A binder for this site on a conserved plasmid protein from Treponema primitia has to cover exposed hydrocarbon side chains while accommodating the charged and polar groups among them. The surface is mostly helical, with a strand at one edge, and the binder is a 119-residue nanobody. All structures and binding effects described here come from computation, and none has been measured.

Target sequence, possibly one domain of the protein: MGYEIRFLDSALEDVDSIIVYLSQFYPSTPQKFLDALERCTVNLKNNPVMYALYPDNPAFRRVVLSDYLVFYKVDEEKSLVEIYRILHGSRNLSQNIPEQGSQ

Starting nanobody: QVQLVESGGGLVQAGGSLRLSCAASGSISSINLMGWYRQAPGKQRELVATITSRGIASYADSVKGRFTISRDNAKNTVYLQMNSLKPEDTAVYYCRHPDLGSTSLSSYWGQGTQVTVSS

Computed backbone of the complex, before any changes:
Amino acid sequence: MGYEIRFLDSALEDVDSIIVYLSQFYPSTPQKFLDALERCTVNLKNNPVMYALYPDNPAFRRVVLSDYLVFYKVDEEKSLVEIYRILHGSRNLSQNIPEQGSQ
Amino acid sequence: QVQLVESGGGLVQAGGSLRLSCAASGSISSINLMGWYRQAPGKQRELVATITSRGIASYADSVKGRFTISRDNAKNTVYLQMNSLKPEDTAVYYCRHPDLGSTSLSSYWGQGTQVTVSS
């Protein structure tokens, strides 16, 4: 019995922004991103702990998709993977994902 | 759960025009990016054009200036206006819809429509 996936609204908005940005390049660029994200969701349904904990905030796990990072949490009670954010690796992650040990 | 139906293909003389349609039906979550692909006999399927949810279009170099992709959100339909057609545009044309919702991301393809451009 596998996990279900949920994209939070913030992650859906992230995808839309990424698609718009990538569309300025080749037409294949946003399609390749979506293909990678789809494969990522299949992997997460089958093995939600496949990817490493995010060191700065271990409440999250992190997947690397090319230049983008997918941040998610696993709810074992509900058998649910919640995808919170999808961010470019160059962004200031502390502003978007709280760091462990801050303050 | 999403069905895509292409139409508008056919036989046309070089220099002519065709308009392809791709109608999406079923349980559609979000239309973030629609694309047209084509596959000529003996060739790999290639991306022709894409259009984002915000209407931003992008084109393969081989069709720029001749093809125009557009969308009618009320009808869940994407169009490909093909002008100045050449024999090398002969292919089966497929539409693709990656449907992203809060609980799923799934990619759907149409059955294809044949475009044949005679010299």

Residues are numbered sequentially along each chain, without an antibody numbering scheme, and all mutations are in the binder. At the start, its CDR1 residue L33 lies against target I19, P30, Q31 and L34. CDR2 reaches target D16, I19, V20 and P27, and framework L47 meets target P27 and S28. CDR3 extends from target F7 in the strand to the helix bearing D35 and E38. Each variant is made from the best design so far and compared with it.

The first variant combines S53→I and Y59→F in CDR2 and is predicted to bind much more weakly. Binder S53 donates a hydrogen bond to target D16, whereas Y59 only grazes target P27. The variant cannot be placed reliably on the target. Putting a hydrocarbon beside the aspartate is a plausible cause, although the mutations are not separated. Both are discarded.

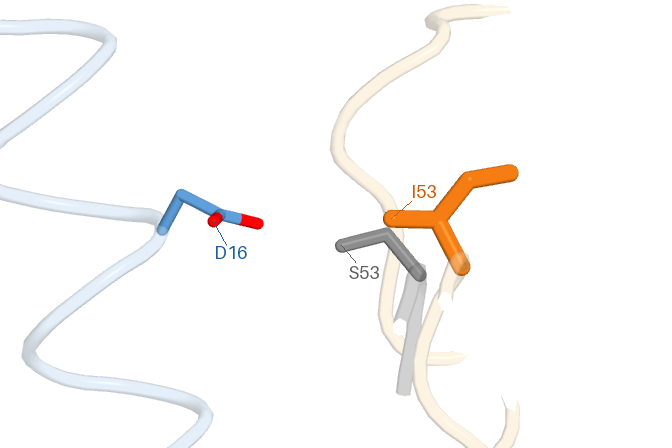
S53→I near target D16, with the variant laid onto the earlier pose; in close-ups the old side chain is gray, the new one orange and target residues blue. In every panel, a dashed line is a polar contact in that particular model; the discussion ignores those that don't recur across predictions.

With L33→I and G35→Y in CDR1, the predicted effect is negative. The pose shifts, and I33 keeps target I19 but loses P30, Q31 and L34. Binder Y35, replacing a glycine with no steady contact, only brushes target P30 and L34. Either the altered branching or the added ring could disturb the fit, and neither is kept.

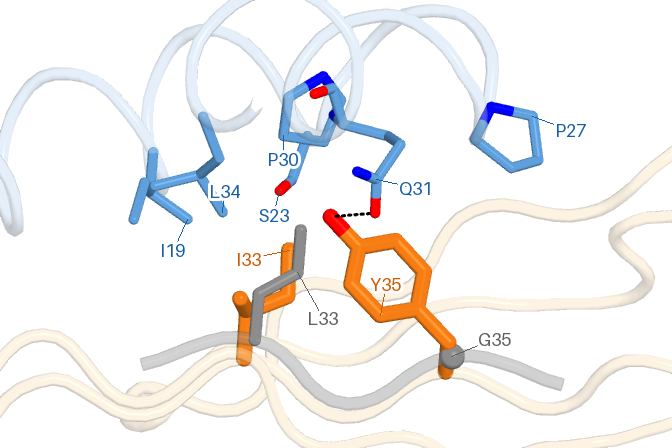
L33→I and G35→Y with target I19, S23, P27, P30, Q31 and L34.

Pairing L33→I with T50→M in CDR2 gives a variant expected to be a much weaker binder. The original L33 sits on the target patch around P30, and T50 rests against target P27. No dependable complex emerges after the change. Methionine may be too long for this spot, but its effect cannot be separated from that of isoleucine. The starting design remains the best so far.

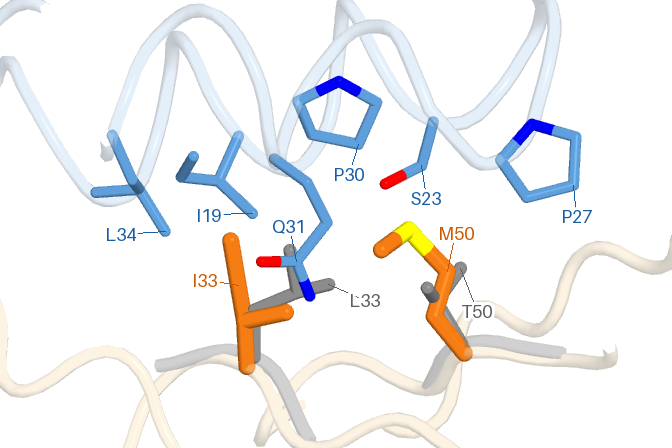
L33→I and T50→M laid onto the earlier pose, with target I19, S23, P27, P30, Q31 and L34.

The variant carrying T52→N in CDR2 and L105→G in CDR3 is predicted to bind more weakly. Binder position 52 trades contact with target I19 for a hydrogen bond to S23, and G105 gives up the leucine's packing against target L37 and E38. CDR3 rearranges: binder L100 leaves target L12 for L34 and L37, and binder T103 gains a backbone hydrogen bond to target K45. Binder S102 loses its backbone bond to target F7, and T50 loses target P27. The new contacts apparently do not repay these losses, and the pair is dropped.

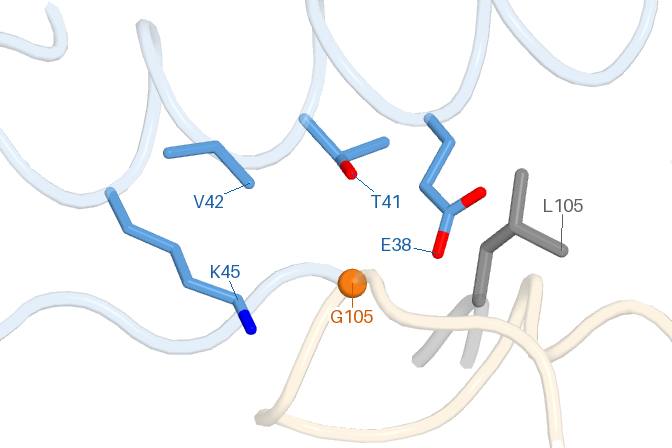
L105→G with target E38, T41, V42 and K45, the old binder laid onto the new pose.

I31→V in CDR1 together with S102→R in CDR3 is expected to make a stronger binder. Unlike I31, which has no steady contact, V31 settles against target L12, V15 and D16. Binder R102 retains the backbone pairing with target F7 and adds a further hydrogen bond to that backbone and a salt bridge with target D9. It also lies along target R6, despite their like charges. Either mutation may supply the gain, and both are carried forward.

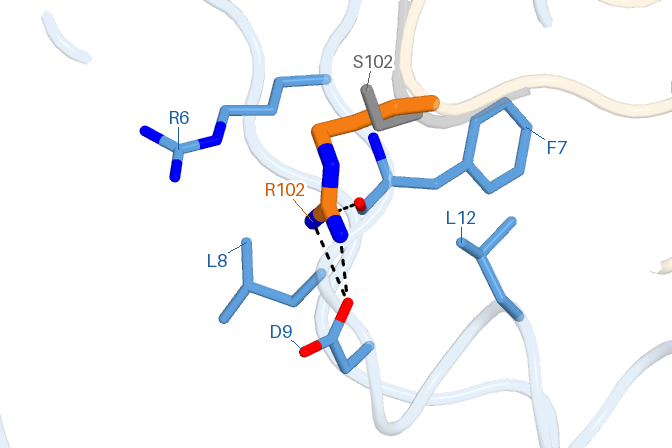
S102→R with target R6, F7, L8, D9 and L12.

For R54→Y in CDR2 with R102→N, the predicted effect is strongly negative. Binder R54 forms a salt bridge with target D16 and leans on V20, while R102 pairs with target D9. Both replacements are neutral, and the model finds no convincing binding mode. Losing charge pairing at both aspartates is a likely reason, so the arginines stay.

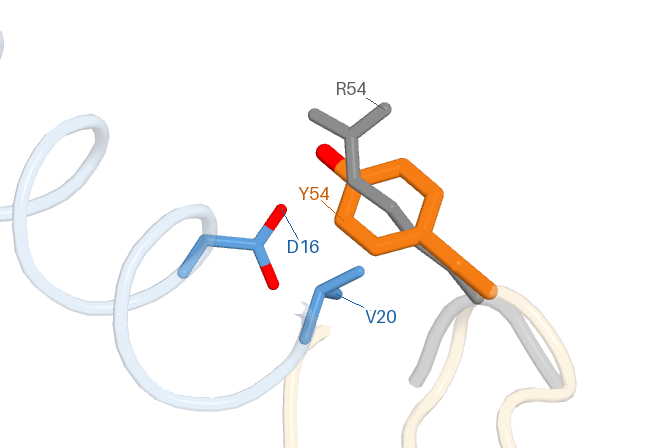
R54→Y laid onto the earlier pose, with target D16 and V20.

A variant with R96→K and R102→Q, both in CDR3, is predicted to bind far more weakly. Binder K96 still contacts target Q31 but does not reproduce the salt bridge with D35, perhaps because lysine is shorter and lacks arginine's broad hydrogen-bonding tip. Binder Q102 keeps the backbone pairing with target F7 but offers D9 only a neutral hydrogen bond. The share of each in the loss is unknown, and neither is retained.

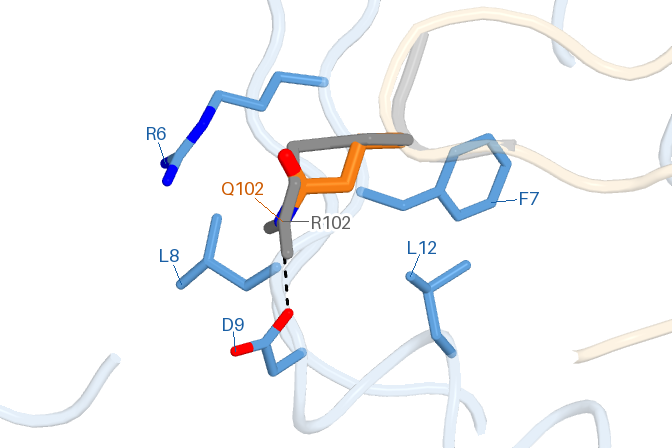
R102→Q with target R6, F7, L8, D9 and L12.

Introducing T50→W and R102→V is also expected to yield a much weaker binder. A large ring replaces the small threonine beside target P27, and valine cannot pair with target D9. The position of this variant on the target is uncertain, so crowding and lost charge are only possible explanations. The design is left unchanged.

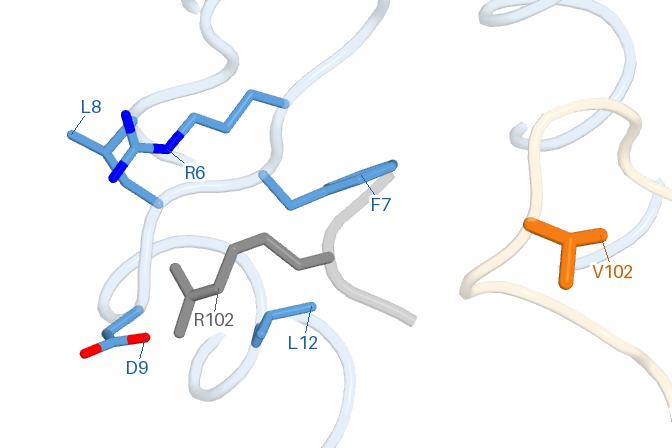
R102→V laid onto the earlier pose, with target R6, F7, L8, D9 and L12.

When V31→G accompanies T50→M, the predicted effect is again strongly negative. Glycine removes the side chain that meets target L12, V15 and D16, and no reliable complex is obtained. Every variant that enlarges binder T50 has behaved this way, suggesting limited room at target P27, though each also carries another mutation. V31 and T50 remain.

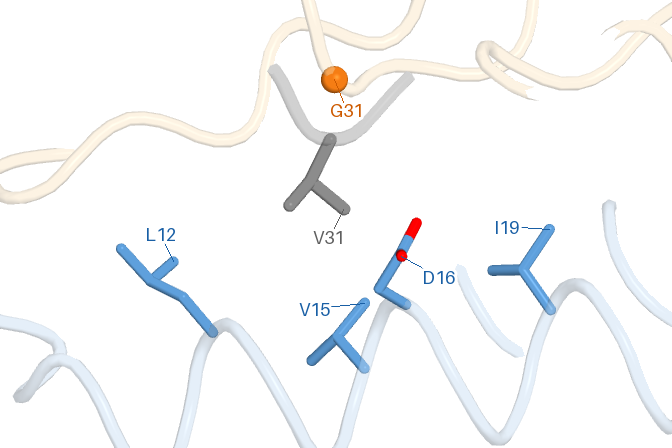
V31→G with target L12, V15, D16 and I19.

L100→F alone, in CDR3, is predicted to weaken binding. The phenylalanine keeps the leucine's contacts with target F7, L12 and V15 and adds L37, so the contacts do not explain the decline. A rigid ring may fit this hydrophobic patch less comfortably. It is not adopted.

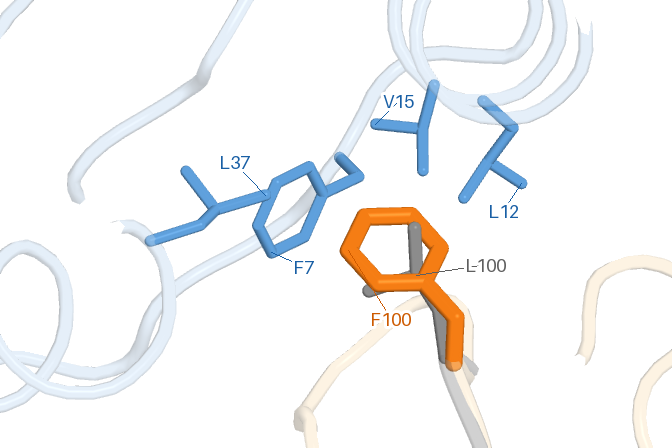
L100→F with target F7, L12, V15 and L37.

The single mutation R102→I is expected to give a weaker binder. Isoleucine makes no steady contact, losing both the salt bridge with target D9 and the hydrogen bonds to the F7 backbone. This isolates a contribution from binder R102, which is kept, and suggests that the strand edge suits a long, positive hydrogen-bond donor.

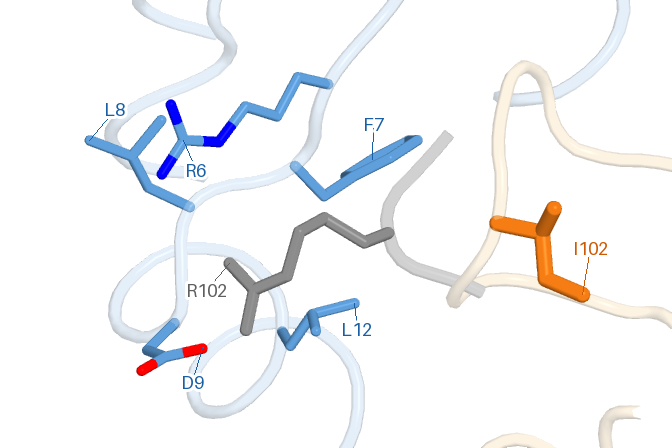
R102→I with target R6, F7, L8, D9 and L12.

Y59→F with T103→D in CDR3 leaves predicted binding essentially unchanged. Binder F59 skims target Y26 and P27, and D103 adds a glancing contact with target R6 to the threonine's slight one with I5, without forming a salt bridge. Both positions appear peripheral, and neither mutation is taken up. The tolerance of F59 here points toward S53→I as the problem in the first variant, without proving it.

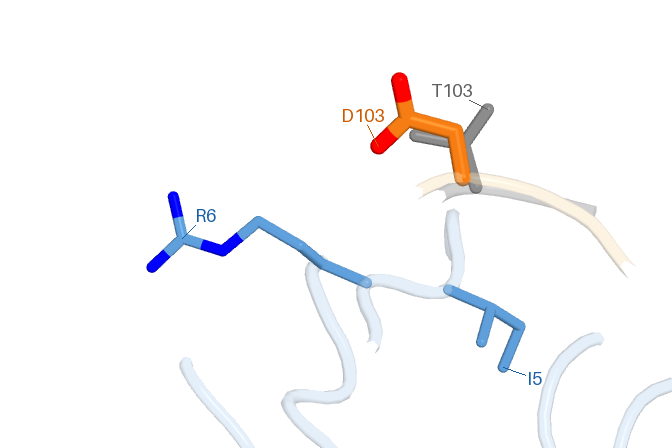
T103→D with target I5 and R6.

The combination of I56→F in CDR2 and L105→D is predicted to bind much more weakly. In the best design so far, binder I56 lightly contacts target V20 and S23, while L105 lies against target L34, L37 and E38. The variant has no well-defined placement. Aspartate would bring a negative charge next to those leucines and the glutamate, a likely penalty, though the larger F56 may contribute. Both are set aside.

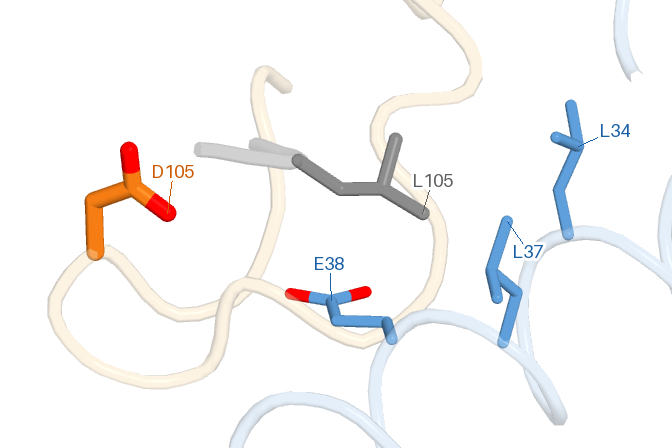
L105→D laid onto the earlier pose, with target L34, L37 and E38.

On its own, R54→G has a negative predicted effect. The salt bridge with target D16 and the contact with V20 disappear. Binder V31 also loses target L12 and D16, and T52 loses target V20, while binder L33 gains target I19 and S107 gains a hydrogen bond to target E38. R54 thus seems to help seat its neighbours as well as pair charges, and it stays.

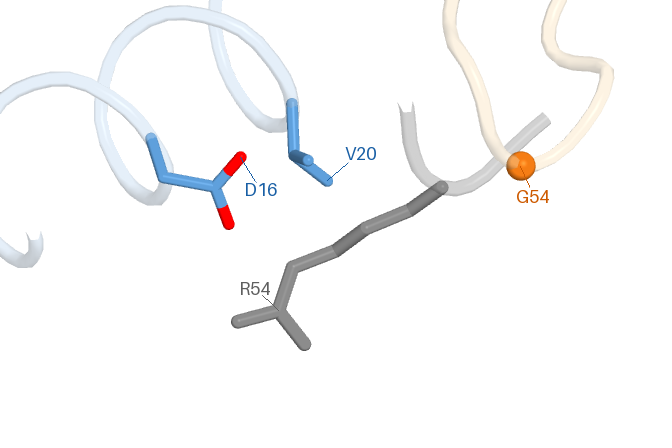
R54→G with target D16 and V20.

With S30→R in CDR1 and L100→V, the nanobody is predicted to bind more tightly. Binder R30 forms salt bridges with target E13 and D16, where serine has no steady contact. The smaller V100 makes only light contact with target F7, L12, V15 and L34. The charge pairing could account for the gain, as could relief of crowding, which would fit the phenylalanine result. This pair becomes part of the best design so far.

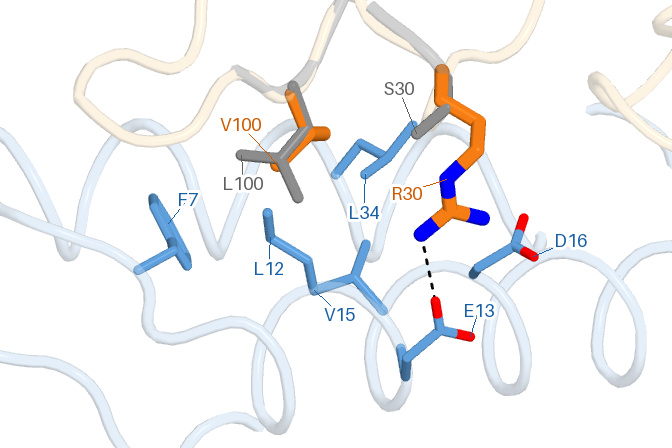
L100→V and S30→R with target F7, L12, E13, V15, D16 and L34.

P98→T alone, in CDR3, is expected to produce a much stronger binder. Threonine preserves the proline's contact with target L34 and adds a hydrogen bond to target Q31, although binder V31 loses target L12. Its methyl and hydroxyl groups appear well suited to a spot where a leucine adjoins an amide, and removing proline may also let the loop adjust. The mutation is carried forward.

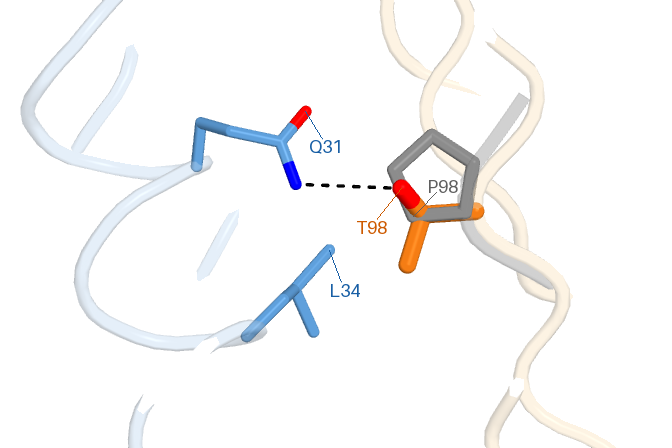
P98→T with target Q31 and L34.

Y59→R makes no appreciable difference to predicted binding. Like tyrosine, the arginine only grazes target P27, consistent with a position at the margin of the interface. Y59 is retained.

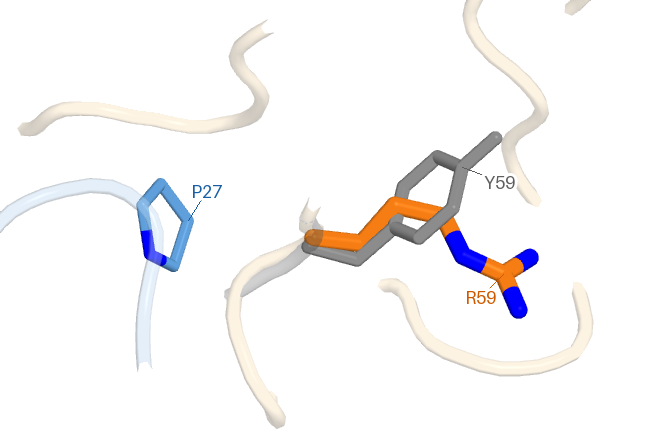
Y59→R with target P27.

The best design overall carries S30→R, I31→V, P98→T, L100→V and S102→R. It is predicted to bind much more tightly than the starting nanobody, and its interface is modelled with confidence.

Final nanobody: QVQLVESGGGLVQAGGSLRLSCAASGSISRVNLMGWYRQAPGKQRELVATITSRGIASYADSVKGRFTISRDNAKNTVYLQMNSLKPEDTAVYYCRHTDVGRTSLSSYWGQGTQVTVSS

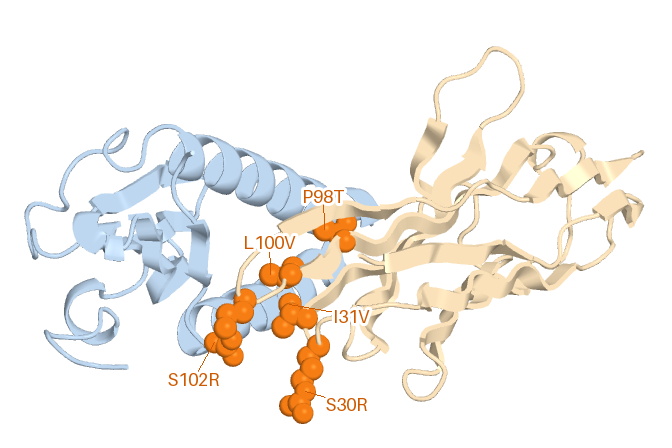
The final complex, with the target pale blue, the binder pale orange and side chains that differ from the start shown as orange spheres.

The predictions favor a binder that meets this target's aspartates with arginines: R54 at D16, R96 at D35 and R102 at D9, the last also pairing with the F7 backbone. Single mutations support R54 and R102. Binder R30 is less certain, because its salt bridges are not among the main contacts of the final model. The clearest isolated gain comes from a small hydrogen-bonding side chain, T98, between target Q31 and L34.

Elsewhere, the favored side chains are aliphatic or small: binder L33 against target P30 and L34, L105 against L37 and E38, V31 beside D16 and V100 at V15. Binder T52 and I56 cover the target's I19 and V20 patch, while L47, T50 and S58 surround target P27. Binder positions 59 and 103 show little preference among the residues tried. The predictions argue against removing the charge at 54 or 102 and against phenylalanine at 100. Less directly, because the evidence comes from paired mutations, they discourage bulk at 35 or 50, isoleucine at 33 or 53, lysine at 96, and glycine or aspartate at 105.